# Minibinder design against the ketol-acid reductoisomerase Rossmann domain

The target is the N-terminal Rossmann domain of ketol-acid reductoisomerase (NADP(+)), or KARI, from Rubrobacter xylanophilus.

Target sequence: MARVYREGDIGNEIAQKRIAVLGFGSQGHAHALNLRDSGCEVTVGLYRGSASWPKAEEAGLRVAEIPETVRWAEVVMMLLPDERQPPVFREQVAPNLAEGNLMLFAHGFNVHFNQVSVPPEVDLGLVAPKGPGHVLRSLYEEGKGMPALFAVGRDATGQARDLVLSYAKGIGCARAGVLET

Starting binder sequence: QTLEEIDRQARRHAKGYAKELVEDHDGNYTEADVAAVIAEYADYAGDPIALEIFKKRFDRLRRKFLREYRRRQ

The two are predicted to dock like this:
Amino acid sequence: MARVYREGDIGNEIAQKRIAVLGFGSQGHAHALNLRDSGCEVTVGLYRGSASWPKAEEAGLRVAEIPETVRWAEVVMMLLPDERQPPVFREQVAPNLAEGNLMLFAHGFNVHFNQVSVPPEVDLGLVAPKGPGHVLRSLYEEGKGMPALFAVGRDATGQARDLVLSYAKGIGCARAGVLET
Amino acid sequence: QTLEEIDRQARRHAKGYAKELVEDHDGNYTEADVAAVIAEYADYAGDPIALEIFKKRFDRLRRKFLREYRRRQ
């Protein structure tokens, strides 16, 4: 029987980390804004021609190119469109990850794929809110949350589980419940 | 869960998924993309009443948001 984690079960470790949110679509904007509003240090990673770049800046977020953002970050969340994720991860993300970083995905399919390609000294996890990003954002603004699934794919540091759960809390999901999958 | 709660949740999700579908595909989503969203919600909801409410609103809103998106191009 799966355990449900709520706010009181989860620490605030994420608030001490530099967080890269890669992408600013439906999920990306919600993660970035919710984390920022939770007191976290966030940079949105995009390519320069992205229509999302001016939108993220207008929302008051720091934006940089993906390689620079990953080098700066301790936690990296991949939220680019699914078709973009493999080449961007291989070419711009993986080469810039450092030992002890946490690499996060929001889809179980992508976790399986990238578990093969993520450097072995990097923690790997999943945080998958159970709904669209615009609902994740609007619930957060109302003081509510969207439930989420989480998983630890690799724990190189011994800290992955606590940090993955803390990320889910930072985007507001612990208000409704976070379930290990 | 009351019928009112089911209705509110389904309508909220339909709006969110319709926005996501249009924005994340830059207005170029396919019928397969629509079917995938409906399947994802069906799996989440596990409730045929919720799914019926979702489908009707999602279909209306994705068309509305697509028109709005194209006007802004």

Every structure and binding outcome here is computed rather than measured.

## The binder's first helix and target E142, H134 and S26

The first mutant is T2→S/R12→I. Binder T2 lies in a loop with no stable target contact, while R12, on helix 1, rests against target V135 and L139 and forms a salt bridge with E142. According to the structural model, the pair decreases binding, so the starting design remains the running best. No reliable binding arrangement emerges. Losing the arginine is the likelier cause, though the mutations are not separated.

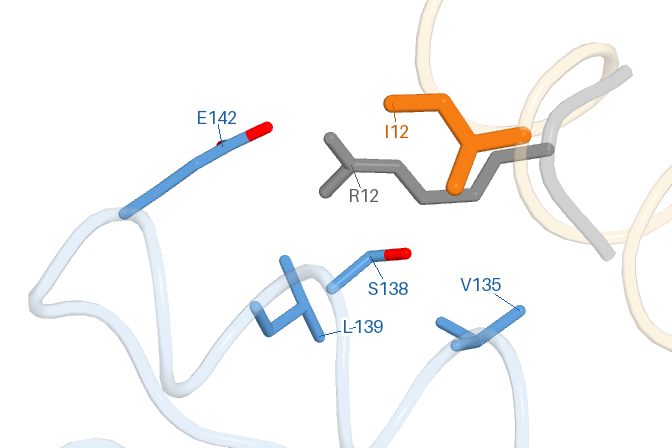
R12→I beside target V135, S138, L139 and E142, with the old side chain gray, the new one orange and target residues blue. These views use one predicted model apiece and draw its polar contacts as dashes; the text goes by what most predictions agree on, which may be fewer bonds.

K19→I replaces a helix 1 lysine that lies against target H134. The short version: likely far better binding, and this mutant becomes the running best. I19 keeps the H134 contact, while binder R12 gains a hydrogen bond to target S138 and binder E23 loses one to H134. The histidine may prefer a moderately sized, uncharged neighbor to a positive one.

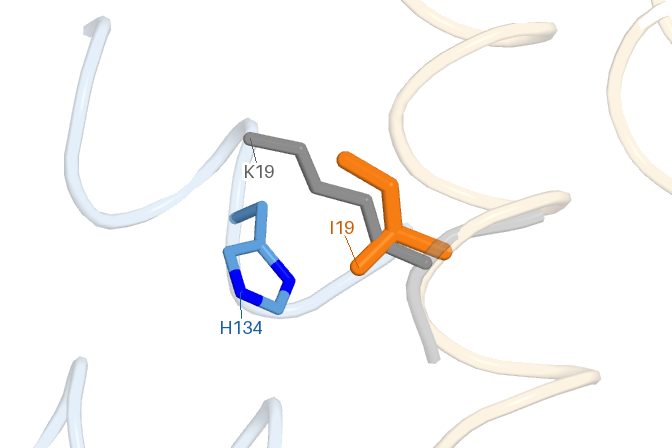
K19→I beside target H134.

D24→L changes a helix 1 aspartate that hydrogen-bonds to the backbone of target S26. With it, the binder is predicted to bind far less tightly, and D24 stays. The complex cannot be modelled with confidence. Leucine's side chain cannot hydrogen-bond, and it may be a poor match for exposed polar backbone.

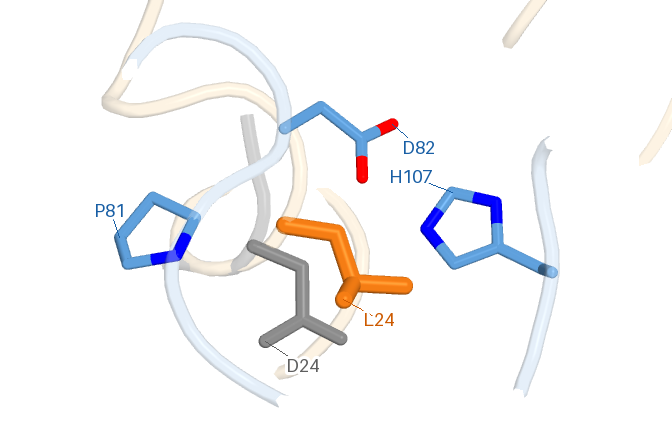
D24→L with target P81, D82 and H107, the old binder laid onto the new pose.

R12→A trims away the side chain that reaches target V135, S138, L139 and E142. This greatly weakens predicted affinity and is not kept. A12 only grazes V135, and the binder shifts. Binder H13, Y17 and E20 gain contacts with target V135, G131 and Q27, respectively, but hydrogen bonds from E20 to target S26 and G133, and from binder D24 to S26, disappear. In this background, arginine seems to hold the helix in register.

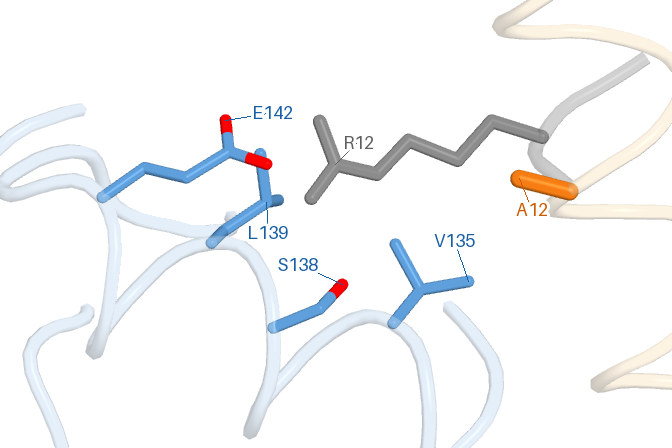
R12→A beside target V135, S138, L139 and E142.

E20→L/E23→Q neutralizes two helix 1 glutamates. E20 sits against target S26 and P132 and hydrogen-bonds to S26 and the G133 backbone, whereas E23 just brushes target H134. According to the model, the pair sharply decreases binding, and it is dropped. The binder's placement becomes uncertain. The loss of E20's polar contacts is a plausible cause, but is not isolated here.

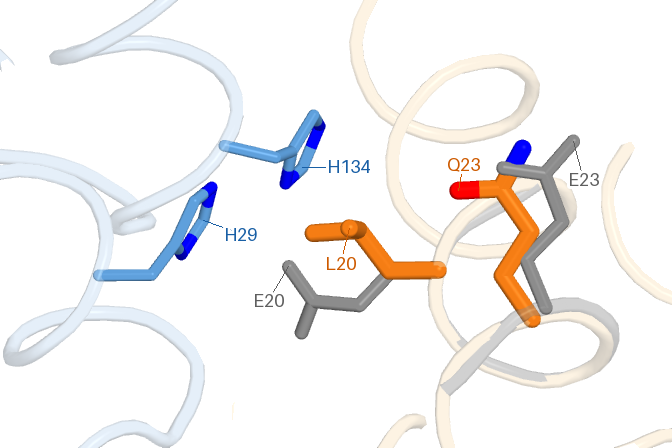
E20→L/E23→Q with target H29 and H134, the old binder laid onto the new pose.

## Around the target's G131–P132 loop

Y17→W/I19→L alters the helix 1 residues that cover target G131 and P132 (Y17) and H134 (I19). In short, binding is likely better, and both mutations enter the running best. W17 and L19 keep the same partners, binder H13 now meets target V135, and binder E23 regains its hydrogen bond to H134. The broader indole may cover the glycine and proline more fully, although either mutation could supply the gain.

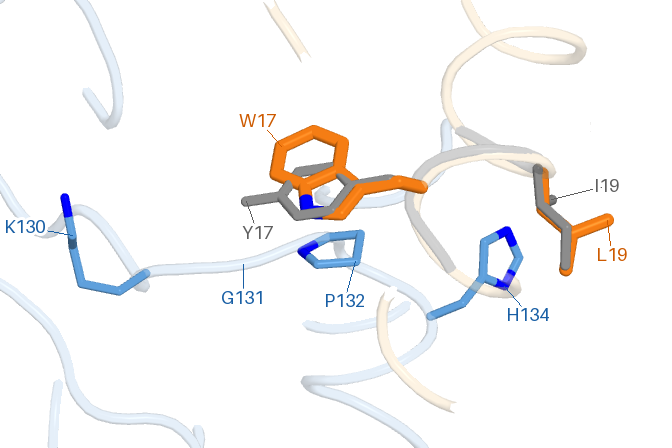
Y17→W/I19→L beside target K130, G131, P132 and H134.

H13→I/E20→W replaces the helix 1 histidine touching target V135 and the glutamate bonded to target S26 and G133. With these mutations, the modelled binder appears to bind far less tightly, and neither is kept. No trustworthy contacts can be read. Tryptophan may be too bulky for the glutamate's polar site, and I13 may also contribute.

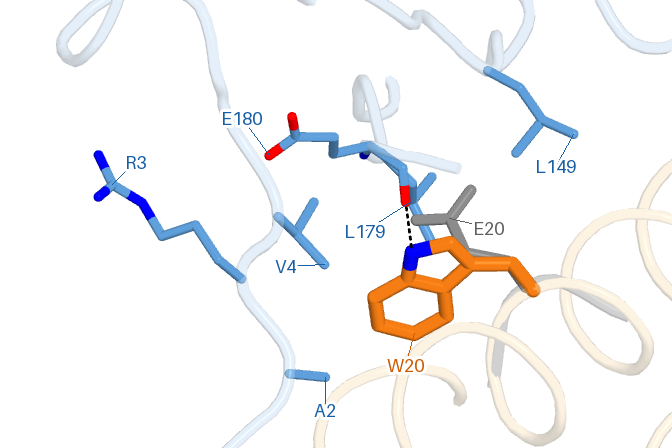
E20→W with target A2, R3, V4, L149, L179 and E180, the old binder laid onto the new pose.

R12→Y puts a ring in place of the arginine that lies along target V135 and L139 and pairs with E142. It slightly weakens predicted affinity, so R12 stays. Y12 touches V135 and hydrogen-bonds to target S138, while binder E20 and E23 gain hydrogen bonds to target Q27 and the S26 backbone, respectively. These may partly offset the lost salt bridge and L139 contact.

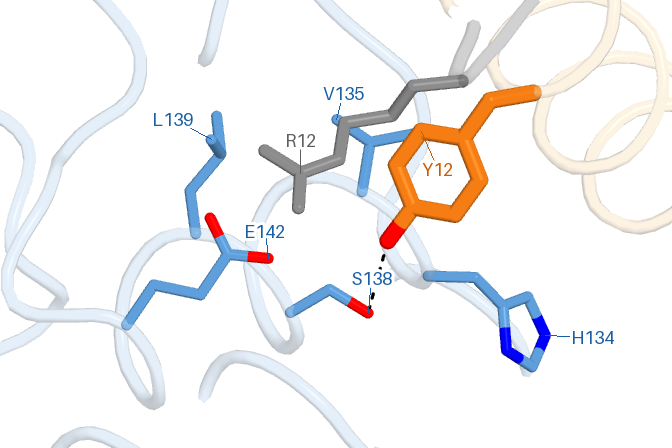
R12→Y beside target H134, V135, S138, L139 and E142.

E20→Y changes only the glutamate that links target S26 with P132 and G133. According to the structural model, it greatly decreases binding, and E20 is retained. Again no dependable complex forms. This single mutation shows that a change at position 20 is enough to disrupt the prediction, probably because a large neutral ring cannot reproduce the carboxylate's hydrogen bonding.

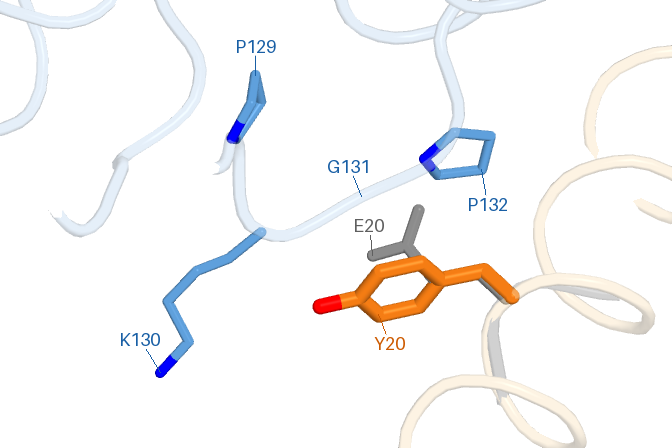
E20→Y with target P129, K130, G131 and P132, the old binder laid onto the new pose.

## The target helix from H134 to E142

R12→A returns, now alongside W17 and L19, removing the side chain that meets target V135, L139 and E142. The short version: likely no real change, and the running best keeps R12. A12 hardly reaches V135. Binder H13 gains target P132 and binder E20 gains target Q27, while binder E23 and D24 lose their hydrogen bonds. The contrast with the earlier alanine mutant suggests that W17 and L19 together reduce reliance on the arginine.

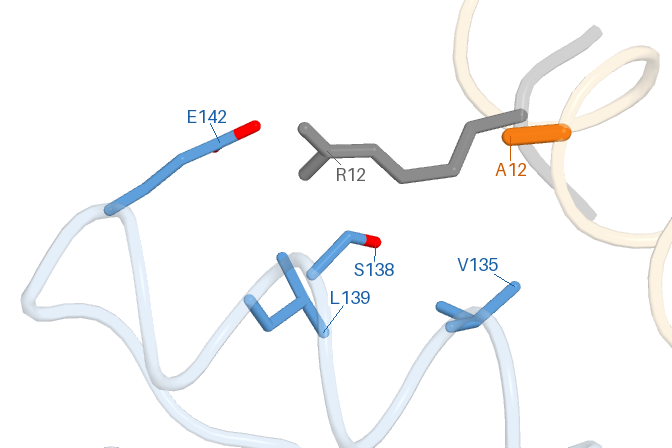
R12→A near target V135, S138, L139 and E142.

R12→T/E23→D shortens both that arginine and the glutamate hydrogen-bonded to target H134. With this pair, the binder is predicted to bind about as tightly, and the running best stands. The binder shifts, leaving T12 skimming target V135 and D23 touching target G25 and bonding to the S26 backbone. Binder E20 adds target Q27, and binder D24 trades S26 for a backbone-to-backbone bond with target D82. The new polar contacts may balance the losses.

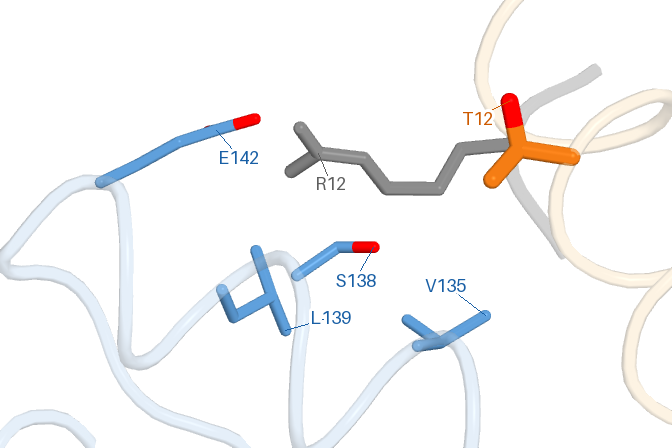
R12→T beside target V135, S138, L139 and E142.

L19→Y enlarges the binder residue resting on target H134. It weakens predicted affinity and is set aside. Y19 still meets H134, but binder E23 loses its hydrogen bond to that histidine, and binder D24 loses its bond to the target S26 backbone. The ring's bulk may nudge this end of the helix out of place.

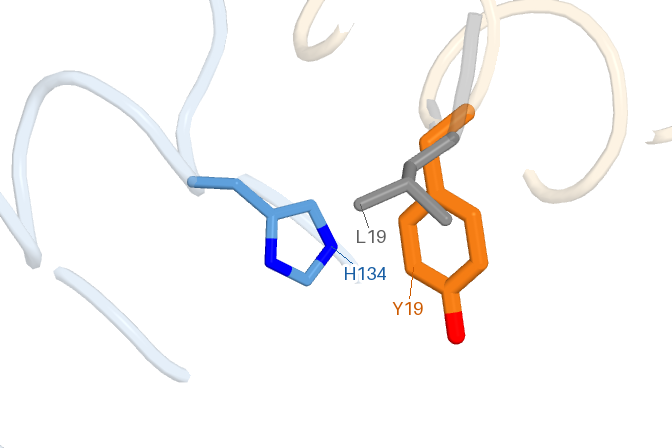
L19→Y beside target H134.

R12→H again replaces the arginine that spans target V135, L139 and E142. According to the model, it decreases binding, so R12 remains. H12 keeps both hydrophobic partners and hydrogen-bonds to target S138, but makes no salt bridge. Since alanine also lacks that bridge and is tolerated in this background, the contacts do not explain the decline.

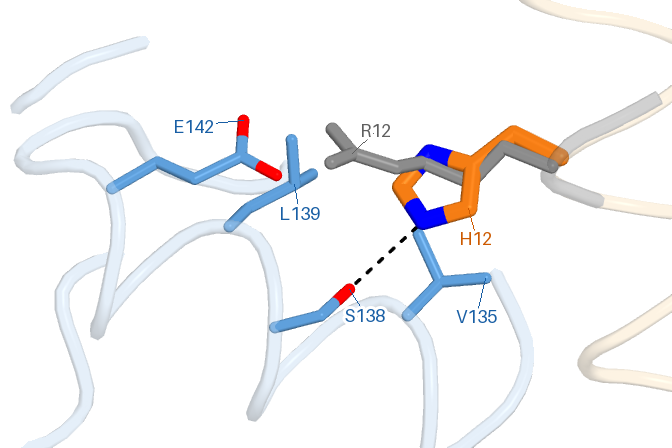
R12→H beside target V135, S138, L139 and E142.

H13→Y exchanges the histidine touching target V135 for a larger aromatic residue. In brief, binding is likely better, and Y13 joins the running best. The tyrosine lies against target P132, V135 and M146. Its longer reach probably lets it cover a nonpolar patch that histidine only partly occupies.

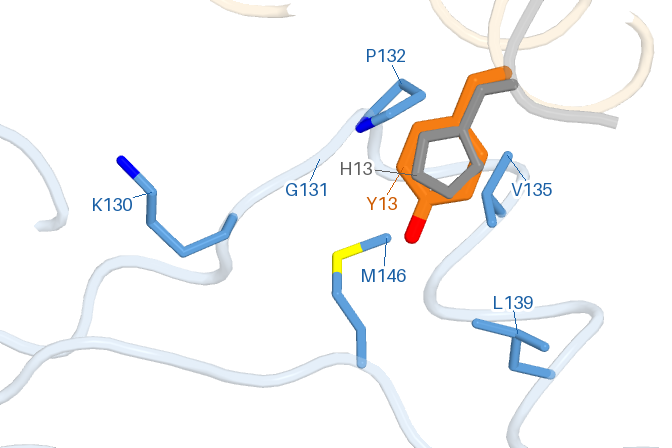
H13→Y beside target K130, G131, P132, V135, L139 and M146.

## The binder's other helices and the edge near target P81

D33→N/E52→A removes negative charges from binder helices 2 and 3, at sites with no lasting target contact. With both, the binder is expected to bind about as tightly, and neither is adopted. The new residues also make no stable contact. Binder E23 and H25 gain hydrogen bonds to the target S26 backbone and E83, respectively, while the running best's salt bridge from binder E40 to target K130 is lost. The mutated sites seem peripheral.

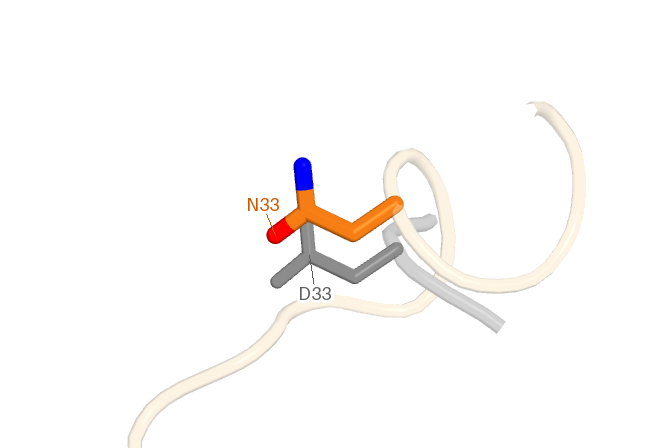
D33→N, with no target residue close enough to be drawn.

D24→S shortens an aspartate that by now only brushes target S26 and P81. It leaves predicted affinity essentially as is, and D24 stays. The S24 backbone hydrogen-bonds to that of target D82. Binder E20 and E23 gain contacts with target Q27 and S26, but E23 releases target H134, binder Y44 leaves target K130, and binder D26 nears the like-charged target E83. Set beside the earlier leucine, this suggests that a small polar residue suffices.

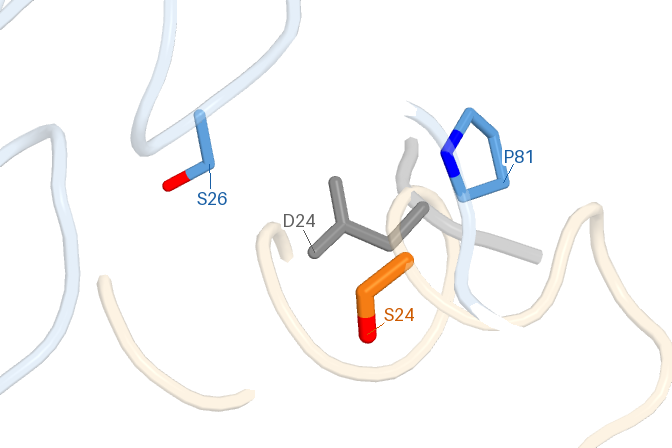
D24→S beside target S26 and P81.

## The surface around target P132, H134 and V135

R12→I/W17→Y changes the arginine contacting target V135, S138, L139 and E142, and the tryptophan covering target G131 and P132. According to the structural model, the pair greatly decreases binding and is discarded. I12 retains only V135, while Y17 keeps tryptophan's partners. Binder R8 takes over the E142 salt bridge but approaches the positive target K144, and binder E40 and Y44 both lose target K130. A smaller ring may make the arginine harder to spare, though neither mutation's share is known.

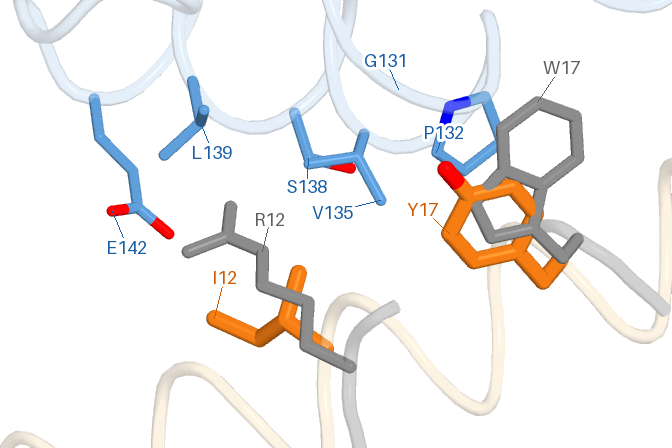
R12→I/W17→Y beside target G131, P132, V135, S138, L139 and E142.

L19→Q/E23→Q alters two partners of target H134, the leucine that leans on it and the glutamate that hydrogen-bonds to it. The short version: likely little change, and the running best stands. Each glutamine preserves its predecessor's contact, although binder E40 loses its bridge to target K130. Position 19 apparently need not be hydrophobic, so the earlier gain there may owe more to removing lysine's charge.

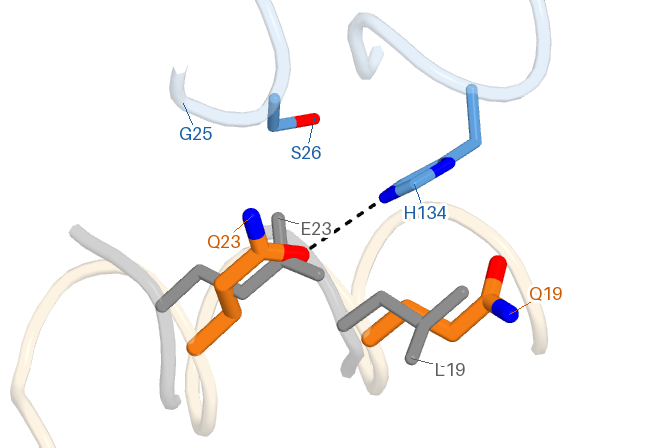
L19→Q/E23→Q beside target G25, S26 and H134.

G16→Y adds a side chain to helix 1 where glycine lightly contacts target P132, H134 and V135. With it, the binder is predicted to bind far less tightly, and G16 is kept. Y16 presses against those residues, and binder E20, E23 and D24 gain contacts with target Q27, S26 and D82, respectively. However, binder R12 loses target V135 and L139, and binder Y13 loses target M146. The ring probably acts as a wedge where the helix needs to lie close.

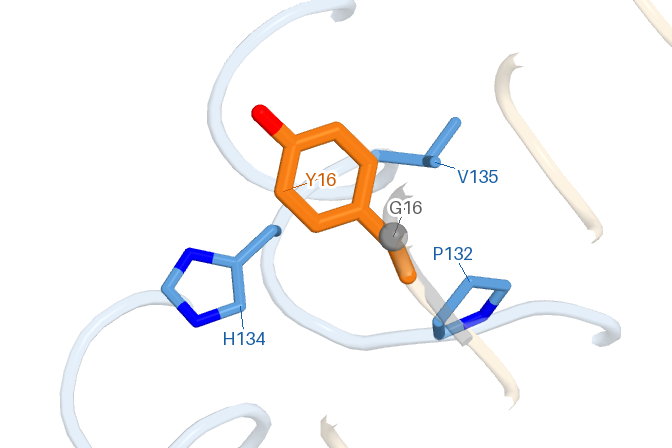
G16→Y beside target P132, H134 and V135.

## The whole interface

The best design overall carries H13→Y/Y17→W/K19→L. It is predicted to bind far better than the start, and its interface is modelled with confidence.

Final binder sequence: QTLEEIDRQARRYAKGWALELVEDHDGNYTEADVAAVIAEYADYAGDPIALEIFKKRFDRLRRKFLREYRRRQ

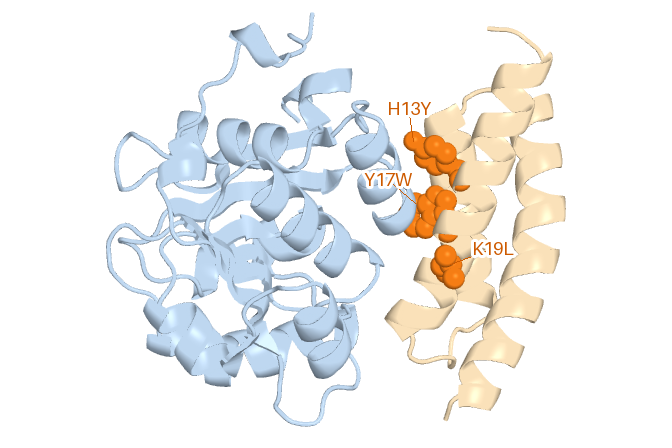
The final complex, with the target pale blue, the binder pale orange and side chains that differ from the start as orange spheres.

The predictions favor a binder whose first helix lies close over target G131 through V135. Aromatic side chains suit that surface: Y13 against target P132, V135 and M146, and W17 over G131 and P132, although the gain with W17 is seen only together with L19. Position 19 does best with an uncharged, medium-sized residue beside target H134.

Among polar positions, the predictions most favor keeping binder E20, which hydrogen-bonds to target S26, Q27 and the G133 backbone. No tested replacement beats R12, which reaches target V135, S138, L139 and E142, though small residues are tolerated there alongside W17 and L19. Binder positions 23 and 24 accept conservative polar changes, and E40 and Y44 on helix 2 meet target K130 but are not tested directly.

The predictions disfavor bulk at binder position 16, lysine or tyrosine at 19, hydrophobic or aromatic residues at 20, and leucine at 24. At position 12 they disfavor histidine and, slightly, tyrosine, while isoleucine fares poorly in both double mutants that contain it.